Target, a bacterial DUF86 domain-containing protein: MDFAAFRSEPKTIAAVERKLQVISEAAVRLGTQADVLCPGLPWHNIRGIGNWLRHQYDRVDIETLWNTVTDDLPPLKVAVDRALNTPPPA

Starting antibody Fv: VH: EVQLVESGGGLVQPGGSLRLSCAASGFDLGYYDMSWVRQAPGKGLEWVATIRSITGKTYYLDSVKGRFTISRDSSKNTLYLQMNSLRAEDTAVYYCAPLTGTKKSYWGQGTLVTVSS VL: DIQMTQSPSSLSASVGDRVTITCKASQNVDIRLAWYQQKPGKAPKTLIYLADELHTGVPSRFSGSGSGTDFTLTISSLQPEDFATYFCLQKNSHPYTFGQGTKVEIK

A model of the two together, with the target as the first chain:
Amino acid sequence: MDFAAFRSEPKTIAAVERKLQVISEAAVRLGTQADVLCPGLPWHNIRGIGNWLRHQYDRVDIETLWNTVTDDLPPLKVAVDRALNTPPPA
Amino acid sequence: EVQLVESGGGLVQPGGSLRLSCAASGFDLGYYDMSWVRQAPGKGLEWVATIRSITGKTYYLDSVKGRFTISRDSSKNTLYLQMNSLRAEDTAVYYCAPLTGTKKSYWGQGTLVTVSS
Amino acid sequence: DIQMTQSPSSLSASVGDRVTITCKASQNVDIRLAWYQQKPGKAPKTLIYLADELHTGVPSRFSGSGSGTDFTLTISSLQPEDFATYFCLQKNSHPYTFGQGTKVEIK
């Protein structure tokens, strides 16, 4: 899917936003353990994605969303999933 | 009333350093990919660096990689460009802007950096 | 890197003229192209984003068109305040690249 198609697909946009929310909620649940398990990722920013998304649709930059989806989302989801499946140190 | 105000420009010798600031008001710059763009006297526009809103990932023009660092401080709603090892070809007016295609696509008025002996 | 080539580099026109400026990309940039206006000594001003969307407060005499590699900015009836330099920018991939500019001068 190219950008022009993405911009005109409300269901796809909503699905992407939902995936970002799930990643953010997982990062919040992990807390500071995320920094230990996957250092180098911007966990503070990731935990804040929910607030970013709730900053009203008409203010959300569709290009910023697309850049995140195409460049960052797949490896970000992998890192969060790995962190969730790793038990914290005792 | 969106406003971006650049500061920190000045005259510096080759090899020197400057830190540019871009103070934002009327919007939260943390929600946008923020960029620095420069314009040498009498020349066109040149993209310099971007910091990604969500991930904080940074991108640079090849000629400034390793010398310039883009960053932001969300608590001050301010974007920075740390410029080290300055060269004469870095002489330009430096603008900050969100280059994304939204209603918040405003530019600051720029700050002049002059690199000369 | 994607090279953006504007045509013409300059033009002279009279108030009321229809002005067309083109921007060609060396590679596909989808619709991720913007147009900016700059007057001497001033910061650039955003005119068009996403190839054809007018930015807030931009008069309807400005329009953009195109996709892929060929883009056009049109001023349907040139006004005195439109004498400026116009730049395109591709935002499809880093490094983001501007065209070299088109200066629109009074005839």

The site is largely helical. The starting heavy chain covers a hydrophobic patch at I49 and W52 and reaches the acidic D71 and D72, while the light chain meets F3 and R7. Both contact E63 and N67.

Binder residues carry H: (heavy) or L: (light), target residues have no prefix, and numbering is sequential along each chain. Each variant is built on and compared with the template, the best design so far. All structures and binding outcomes are computed, not measured.

## Variant 1

For H:S53P/H:L99M/L:R32F, the predicted call is worse. No reliable pose emerges. In the template, H:S53 and H:L99 only graze the target, whereas L:R32 packs against F3, forms a salt bridge with E63 and hydrogen-bonds to N67. Phenylalanine can supply neither polar interaction, a plausible cause, though the other swaps may contribute.

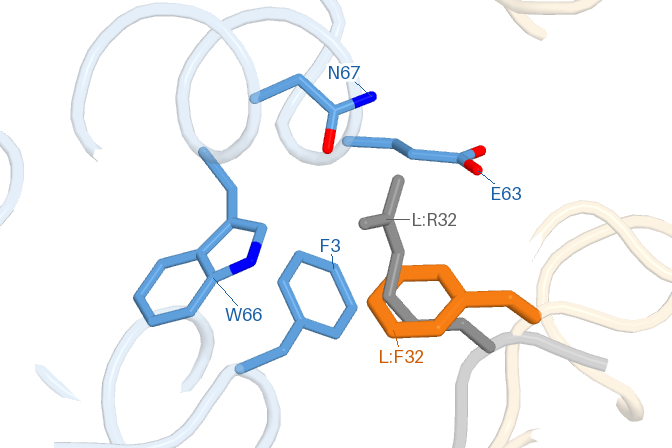
L:R32F near F3, E63, W66 and N67, with the old side chain gray, the new one orange and target residues blue. In every panel, a dashed line is a polar contact in that particular model; the text follows the consensus of the predictions, so the two can differ.

## Variant 2

With H:T100H/L:R32V in place, predicted binding falls sharply. The complex cannot be placed with confidence. Valine lacks the charge and reach of L:R32, and histidine puts a ring where the small H:T100 rests against E63. Either could disrupt this region.

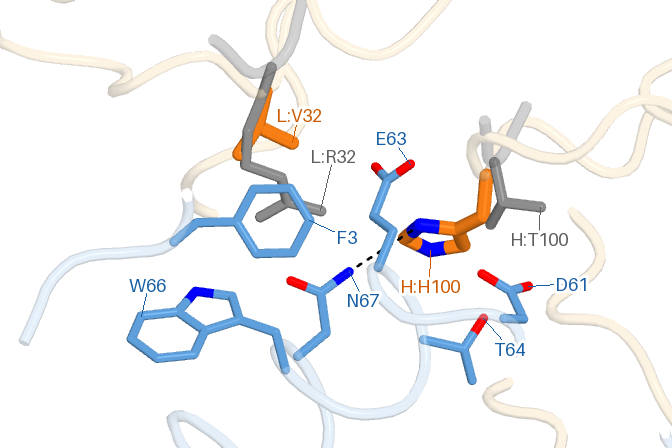
L:R32V and H:T100H near F3, E63, T64 and N67.

## Variant 3

Applied to the template, H:Y32W is predicted to be binding-neutral. The CDR-H1 tyrosine brushes D61 and T64, and tryptophan packs against D61. Extra aromatic surface beside an acidic loop residue apparently offers little, and the swap is not kept.

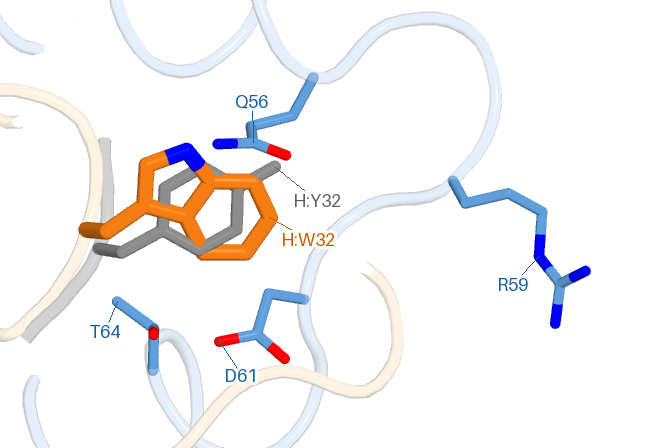
H:Y32W near D61 and T64.

## Variant 4

H:Y31R/H:R52Y improves predicted affinity and becomes the template. H:R31 still packs on W52 and hydrogen-bonds to its backbone, but lacks the tyrosine's contact with H55. In CDR-H2, H:Y52 trades a salt bridge with D71 for a hydrogen bond and extends its packing from N67 to D71 and D72.

Nearby, H:I54 gains T64 and L65, and the H:G30 backbone bonds to W52. Closer seating of these loops may explain the gain, which cannot be assigned to either swap alone.

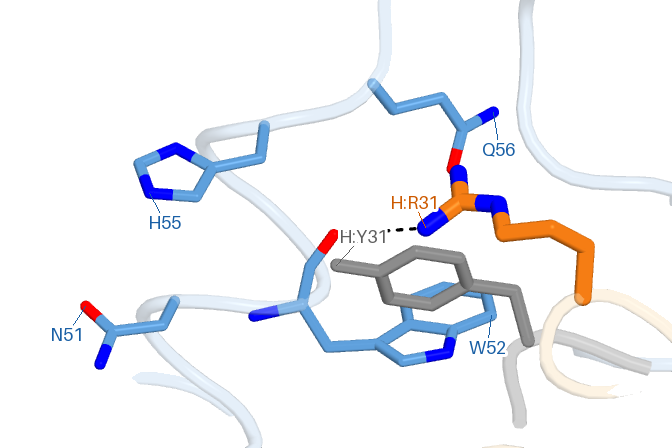
H:Y31R near W52, H55 and Q56.

## Variant 5

For L:Y49W, the predicted call is no difference. Neither ring makes steady target contact from this framework position. H:T102 loses its packing on E63 at no evident cost, and the template stands.

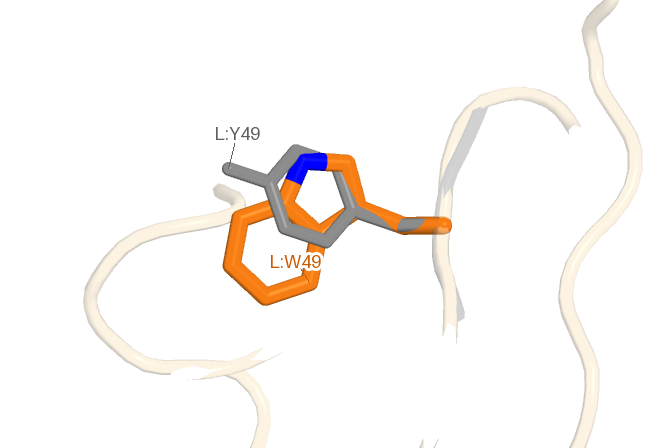
L:Y49W, with no target residue close enough to draw.

## Variant 6

With L:I31L/L:R32K in place, predicted binding drops steeply. No dependable pose remains. In the template, L:I31 packs on F3 and A4, and L:R32 touches F3 and W66 while bonding to E63 and N67. Lysine keeps the charge but lacks the broad guanidinium group that may be needed to join those partners. The altered branching at L:31 could also matter.

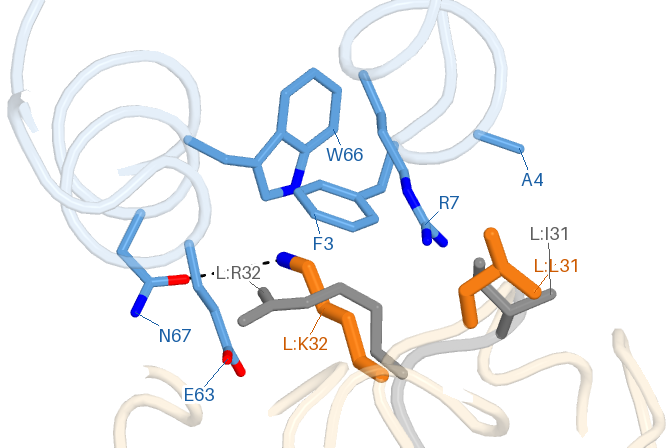
L:I31L and L:R32K near F3, A4, E63 and N67.

## Variant 7

Applied to the template, H:D33S/H:G101M strongly disfavors predicted binding. The pose becomes uncertain. H:D33 normally packs on T64 and hydrogen-bonds to N67, which serine may be too short to reach. H:G101 bonds to D61 through its backbone, and methionine could crowd that close CDR-H3 approach.

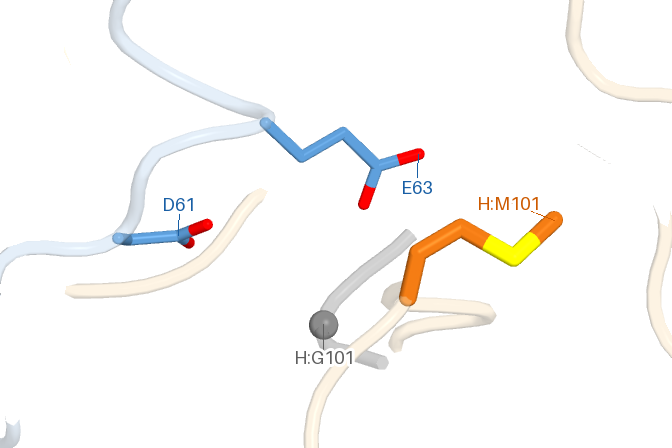
H:G101M near D61 and E63.

## Variant 8

H:S53H/H:T55S greatly weakens predicted affinity. Histidine packs on W52 and T64, which H:S53 only skims, and H:S55 preserves the D72 hydrogen bond while adding L76. Despite some further new contacts, CDR-H1 loses its H:G30–W52, H:Y32–D61 and H:D33–T64 interactions. Bulk at H:53 may push that loop out of position.

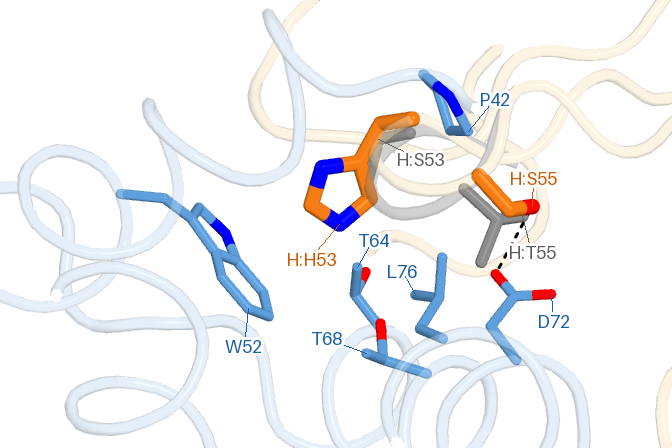
H:S53H and H:T55S near W52, T64, D72 and L76, with the old binder laid onto the new pose.

## Variant 9

For H:S53V/H:I54G, the predicted call is much worse. H:I54 packs among I49, W52, T64, L65 and T68, and glycine leaves only glancing contacts. Valine settles against W52 and T64, and H:R31 gains a salt bridge with D58, but the H:G30–W52 and H:Y59–D72 hydrogen bonds disappear. Emptying the hydrophobic pocket is the likeliest cause.

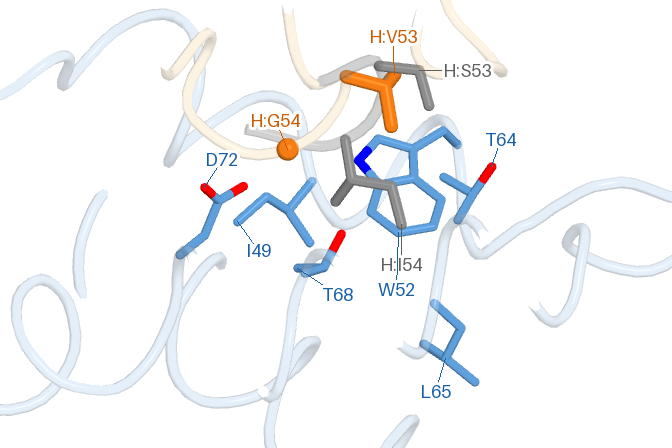
H:S53V and H:I54G near I49, W52, T64, L65 and T68.

## Variant 10

With H:R31Y/H:Y52R/H:T102N in place, predicted binding falls. The first two swaps restore the starting residues. H:Y31 packs on H55 and H:R52 forms salt bridges with D71 and D72, but the H:I54–L65 and H:G30–W52 contacts gained in variant 4 are lost. H:N102 keeps only the backbone bond to D61, giving up threonine's side-chain bond and E63 packing. The added salt bridges seem not to offset the looser fit.

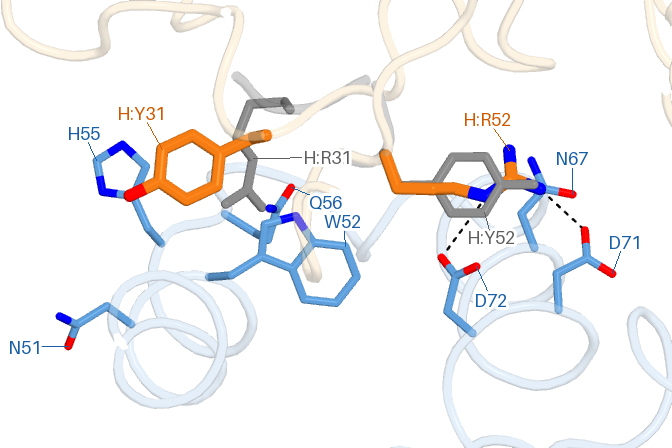
H:R31Y and H:Y52R near W52, H55, N67, D71 and D72.

## Variant 11

Applied to the template, L:H94K favors predicted binding and is carried forward. The CDR-L3 histidine scarcely reaches D71, whereas the longer, positively charged lysine forms a salt bridge with it. This probably accounts for the gain: D71 acquires a charged partner while H:Y52 stays in place.

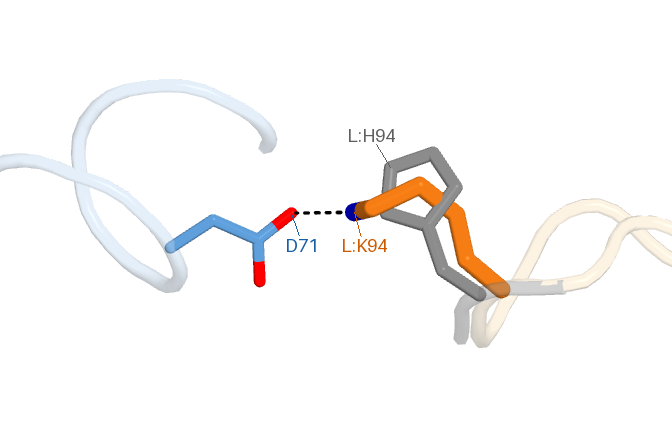
L:H94K near D71.

## Variant 12

L:Y49W, on the updated template, leaves predicted affinity about as it is. Tryptophan just brushes E63. Elsewhere, H:R31 exchanges contacts with H55 and D58 for Q56, and H:T102 loses its backbone bond to D61. These shifts appear to balance, and the swap is not kept.

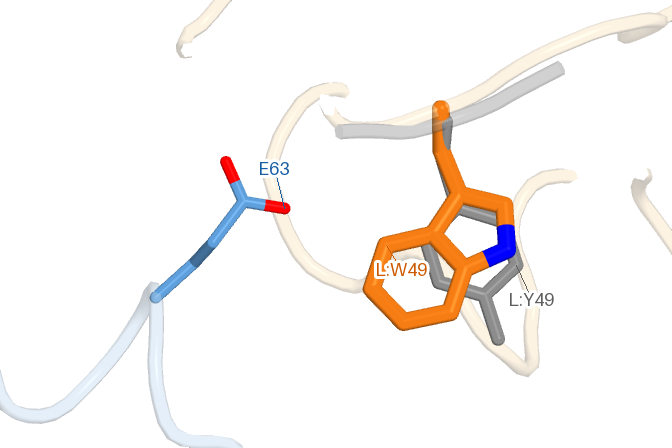
L:Y49W near E63.

## Variant 13

For H:I54N/L:Y96S, the predicted call is much worse. No credible pose is obtained. Asparagine offers a polar amide to the largely hydrophobic pocket that H:I54 fills, probably a poor match. L:Y96 only grazes N67, although removing its ring could also disturb the neighboring loops.

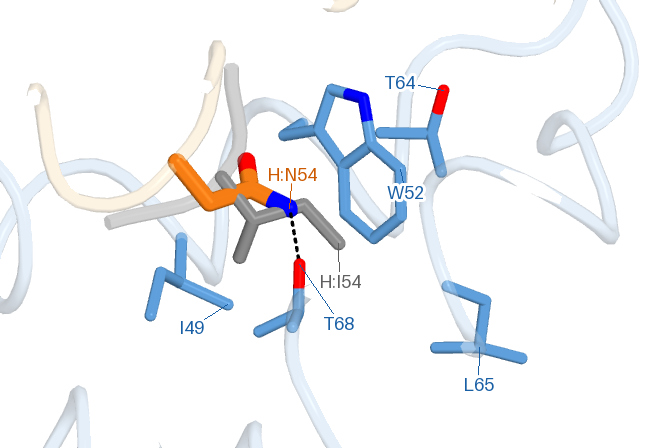
H:I54N near I49, W52, T64, L65 and T68.

## Variant 14

With H:L99S/L:Y49W/L:D52S in place, predicted binding rises, and all three swaps enter the template. None of these positions holds a steady target contact before or after. H:T100 gains packing on T64, and H:R31 moves from W52 and H55 to Q56.

The contacts do not clearly explain the gain. L:Y49W was neutral alone, so an indirect effect of the other swaps or of the combination is plausible, perhaps on the shape of CDR-H3.

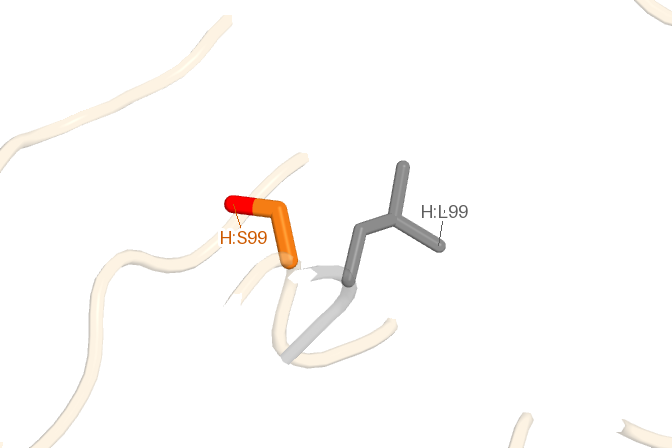
H:L99S, with no target residue close enough to draw.

## Variant 15

Applied to the template, H:I54L disfavors predicted binding. Leucine retains W52 and T68 but loses I49, T64 and L65. The two side chains match in size and are both hydrophobic, so this isolated swap suggests that the pocket needs isoleucine's particular branching.

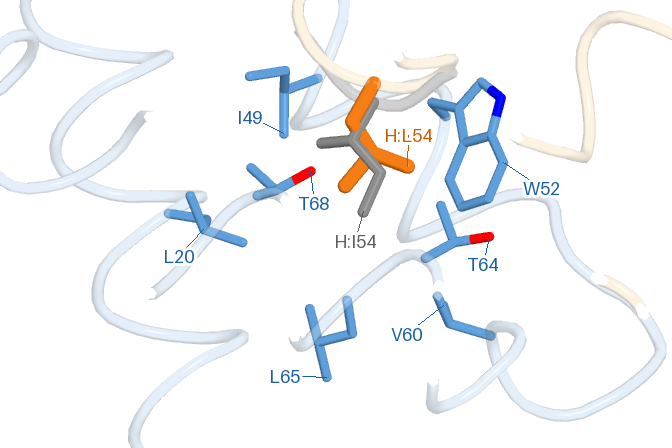
H:I54L near I49, W52, T64, L65 and T68.

## Variant 16

H:Y52R/H:S53A/L:E53D weakens predicted affinity. Arginine forms salt bridges with D71 and D72 but gives up the tyrosine's packing on T68 and D71. H:A53 remains in light contact with W52 and T64, and L:D53 keeps the salt bridge with R7. Loss of the H:52 ring is therefore the most visible explanation, though it is not isolated.

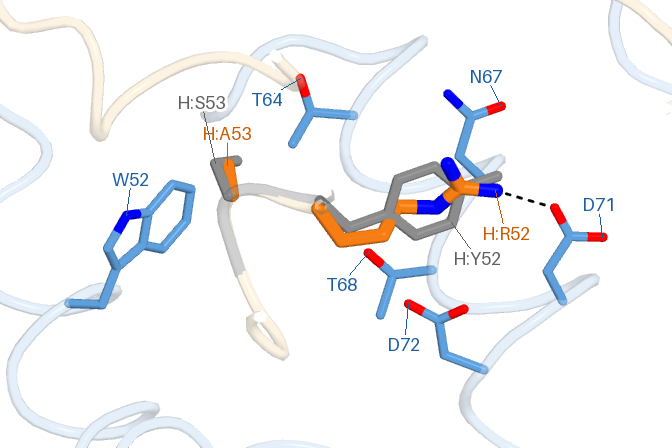
H:Y52R and H:S53A near W52, T64, T68, D71 and D72.

## Variant 17

For H:R31S/H:Y52K, the predicted call is much worse. Serine keeps the hydrogen bond to Q56 without arginine's packing. Lysine contacts N67 and pairs with D71 and D72, but no longer packs across T68 and those aspartates. L:R32 also loses W66. Added charge pairing again seems a poor substitute for surface coverage.

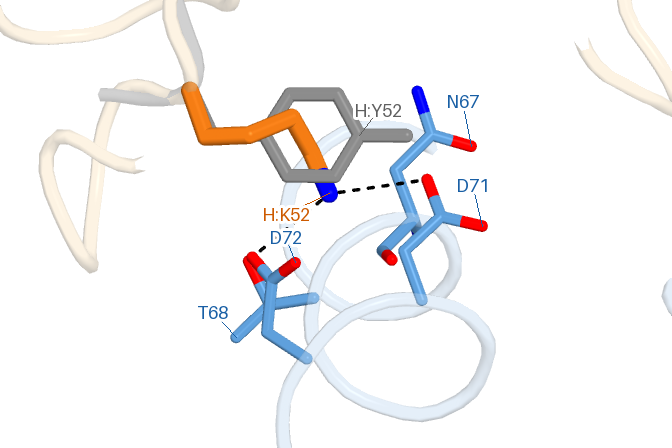
H:Y52K near N67, T68, D71 and D72.

## Variant 18

With H:K57L/H:T102V/L:D30N in place, predicted binding falls. Leucine keeps P42 and D72 and adds L76, but removes a positive charge beside D72. Valine loses threonine's faint contact with E63. L:N30 replaces a like-charge approach to D2 with a hydrogen bond, yet drops the bond to the F3 backbone. The H:R31–Q56, H:Y32–D61 and H:I54–L65 packing is also lost, which may outweigh the local gains.

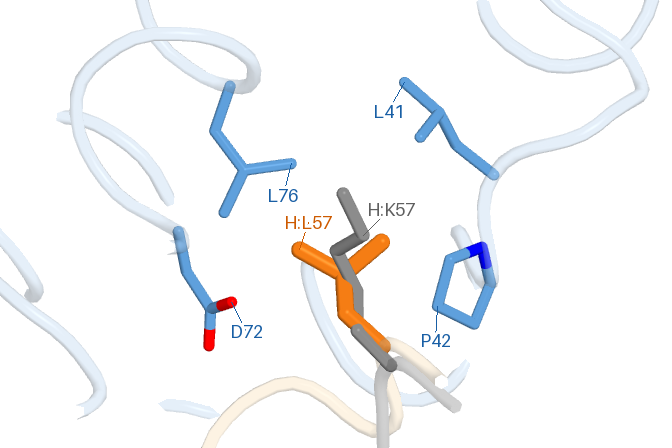
H:K57L near P42, D72 and L76.

## Final design and interface preferences

The best design is variant 14, carrying H:Y31R/H:R52Y/H:L99S/L:Y49W/L:D52S/L:H94K. Its modelled interface is confident, and its predicted binding is far better than that of the starting Fv.

Final sequence: VH: EVQLVESGGGLVQPGGSLRLSCAASGFDLGRYDMSWVRQAPGKGLEWVATIYSITGKTYYLDSVKGRFTISRDSSKNTLYLQMNSLRAEDTAVYYCAPSTGTKKSYWGQGTLVTVSS VL: DIQMTQSPSSLSASVGDRVTITCKASQNVDIRLAWYQQKPGKAPKTLIWLASELHTGVPSRFSGSGSGTDFTLTISSLQPEDFATYFCLQKNSKPYTFGQGTKVEIK

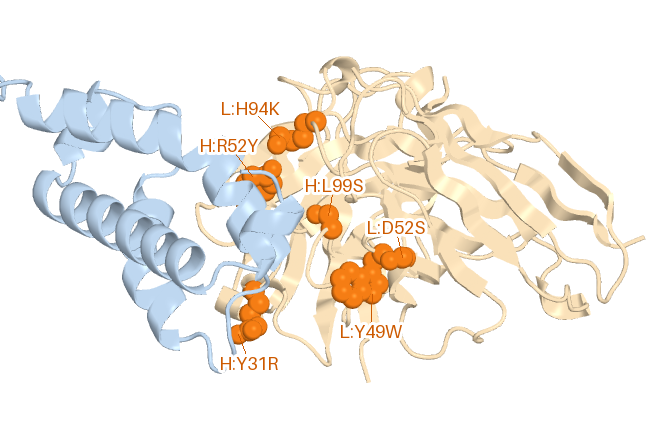
The final complex, with the target pale blue, the binder pale orange and side chains that differ from the start as orange spheres.

The predictions favor isoleucine at H:54, filling the pocket of I49, W52, T64, L65 and T68, and lysine at L:94, paired with D71. Single swaps support both. Combined swaps point to tyrosine at H:52, lying across N67, T68, D71 and D72, together with arginine at H:31. They also point to arginine at L:32, linking F3, E63, W66 and N67.

Around these anchors, the favored design keeps polar partners for N67 (H:D33), D72 (H:T55 and H:Y59), E63 (L:K91) and R7 (L:E53), with glycine at H:101 beside D61. Enlarging the peripheral rings at H:32 or L:49 offers no predicted benefit alone.

The predictions argue against changing the size, shape or polarity of H:54. Less conclusively, they disfavor replacing L:R32, adding bulk at H:53, and trading the H:52 ring for a positive charge, even when that creates salt bridges.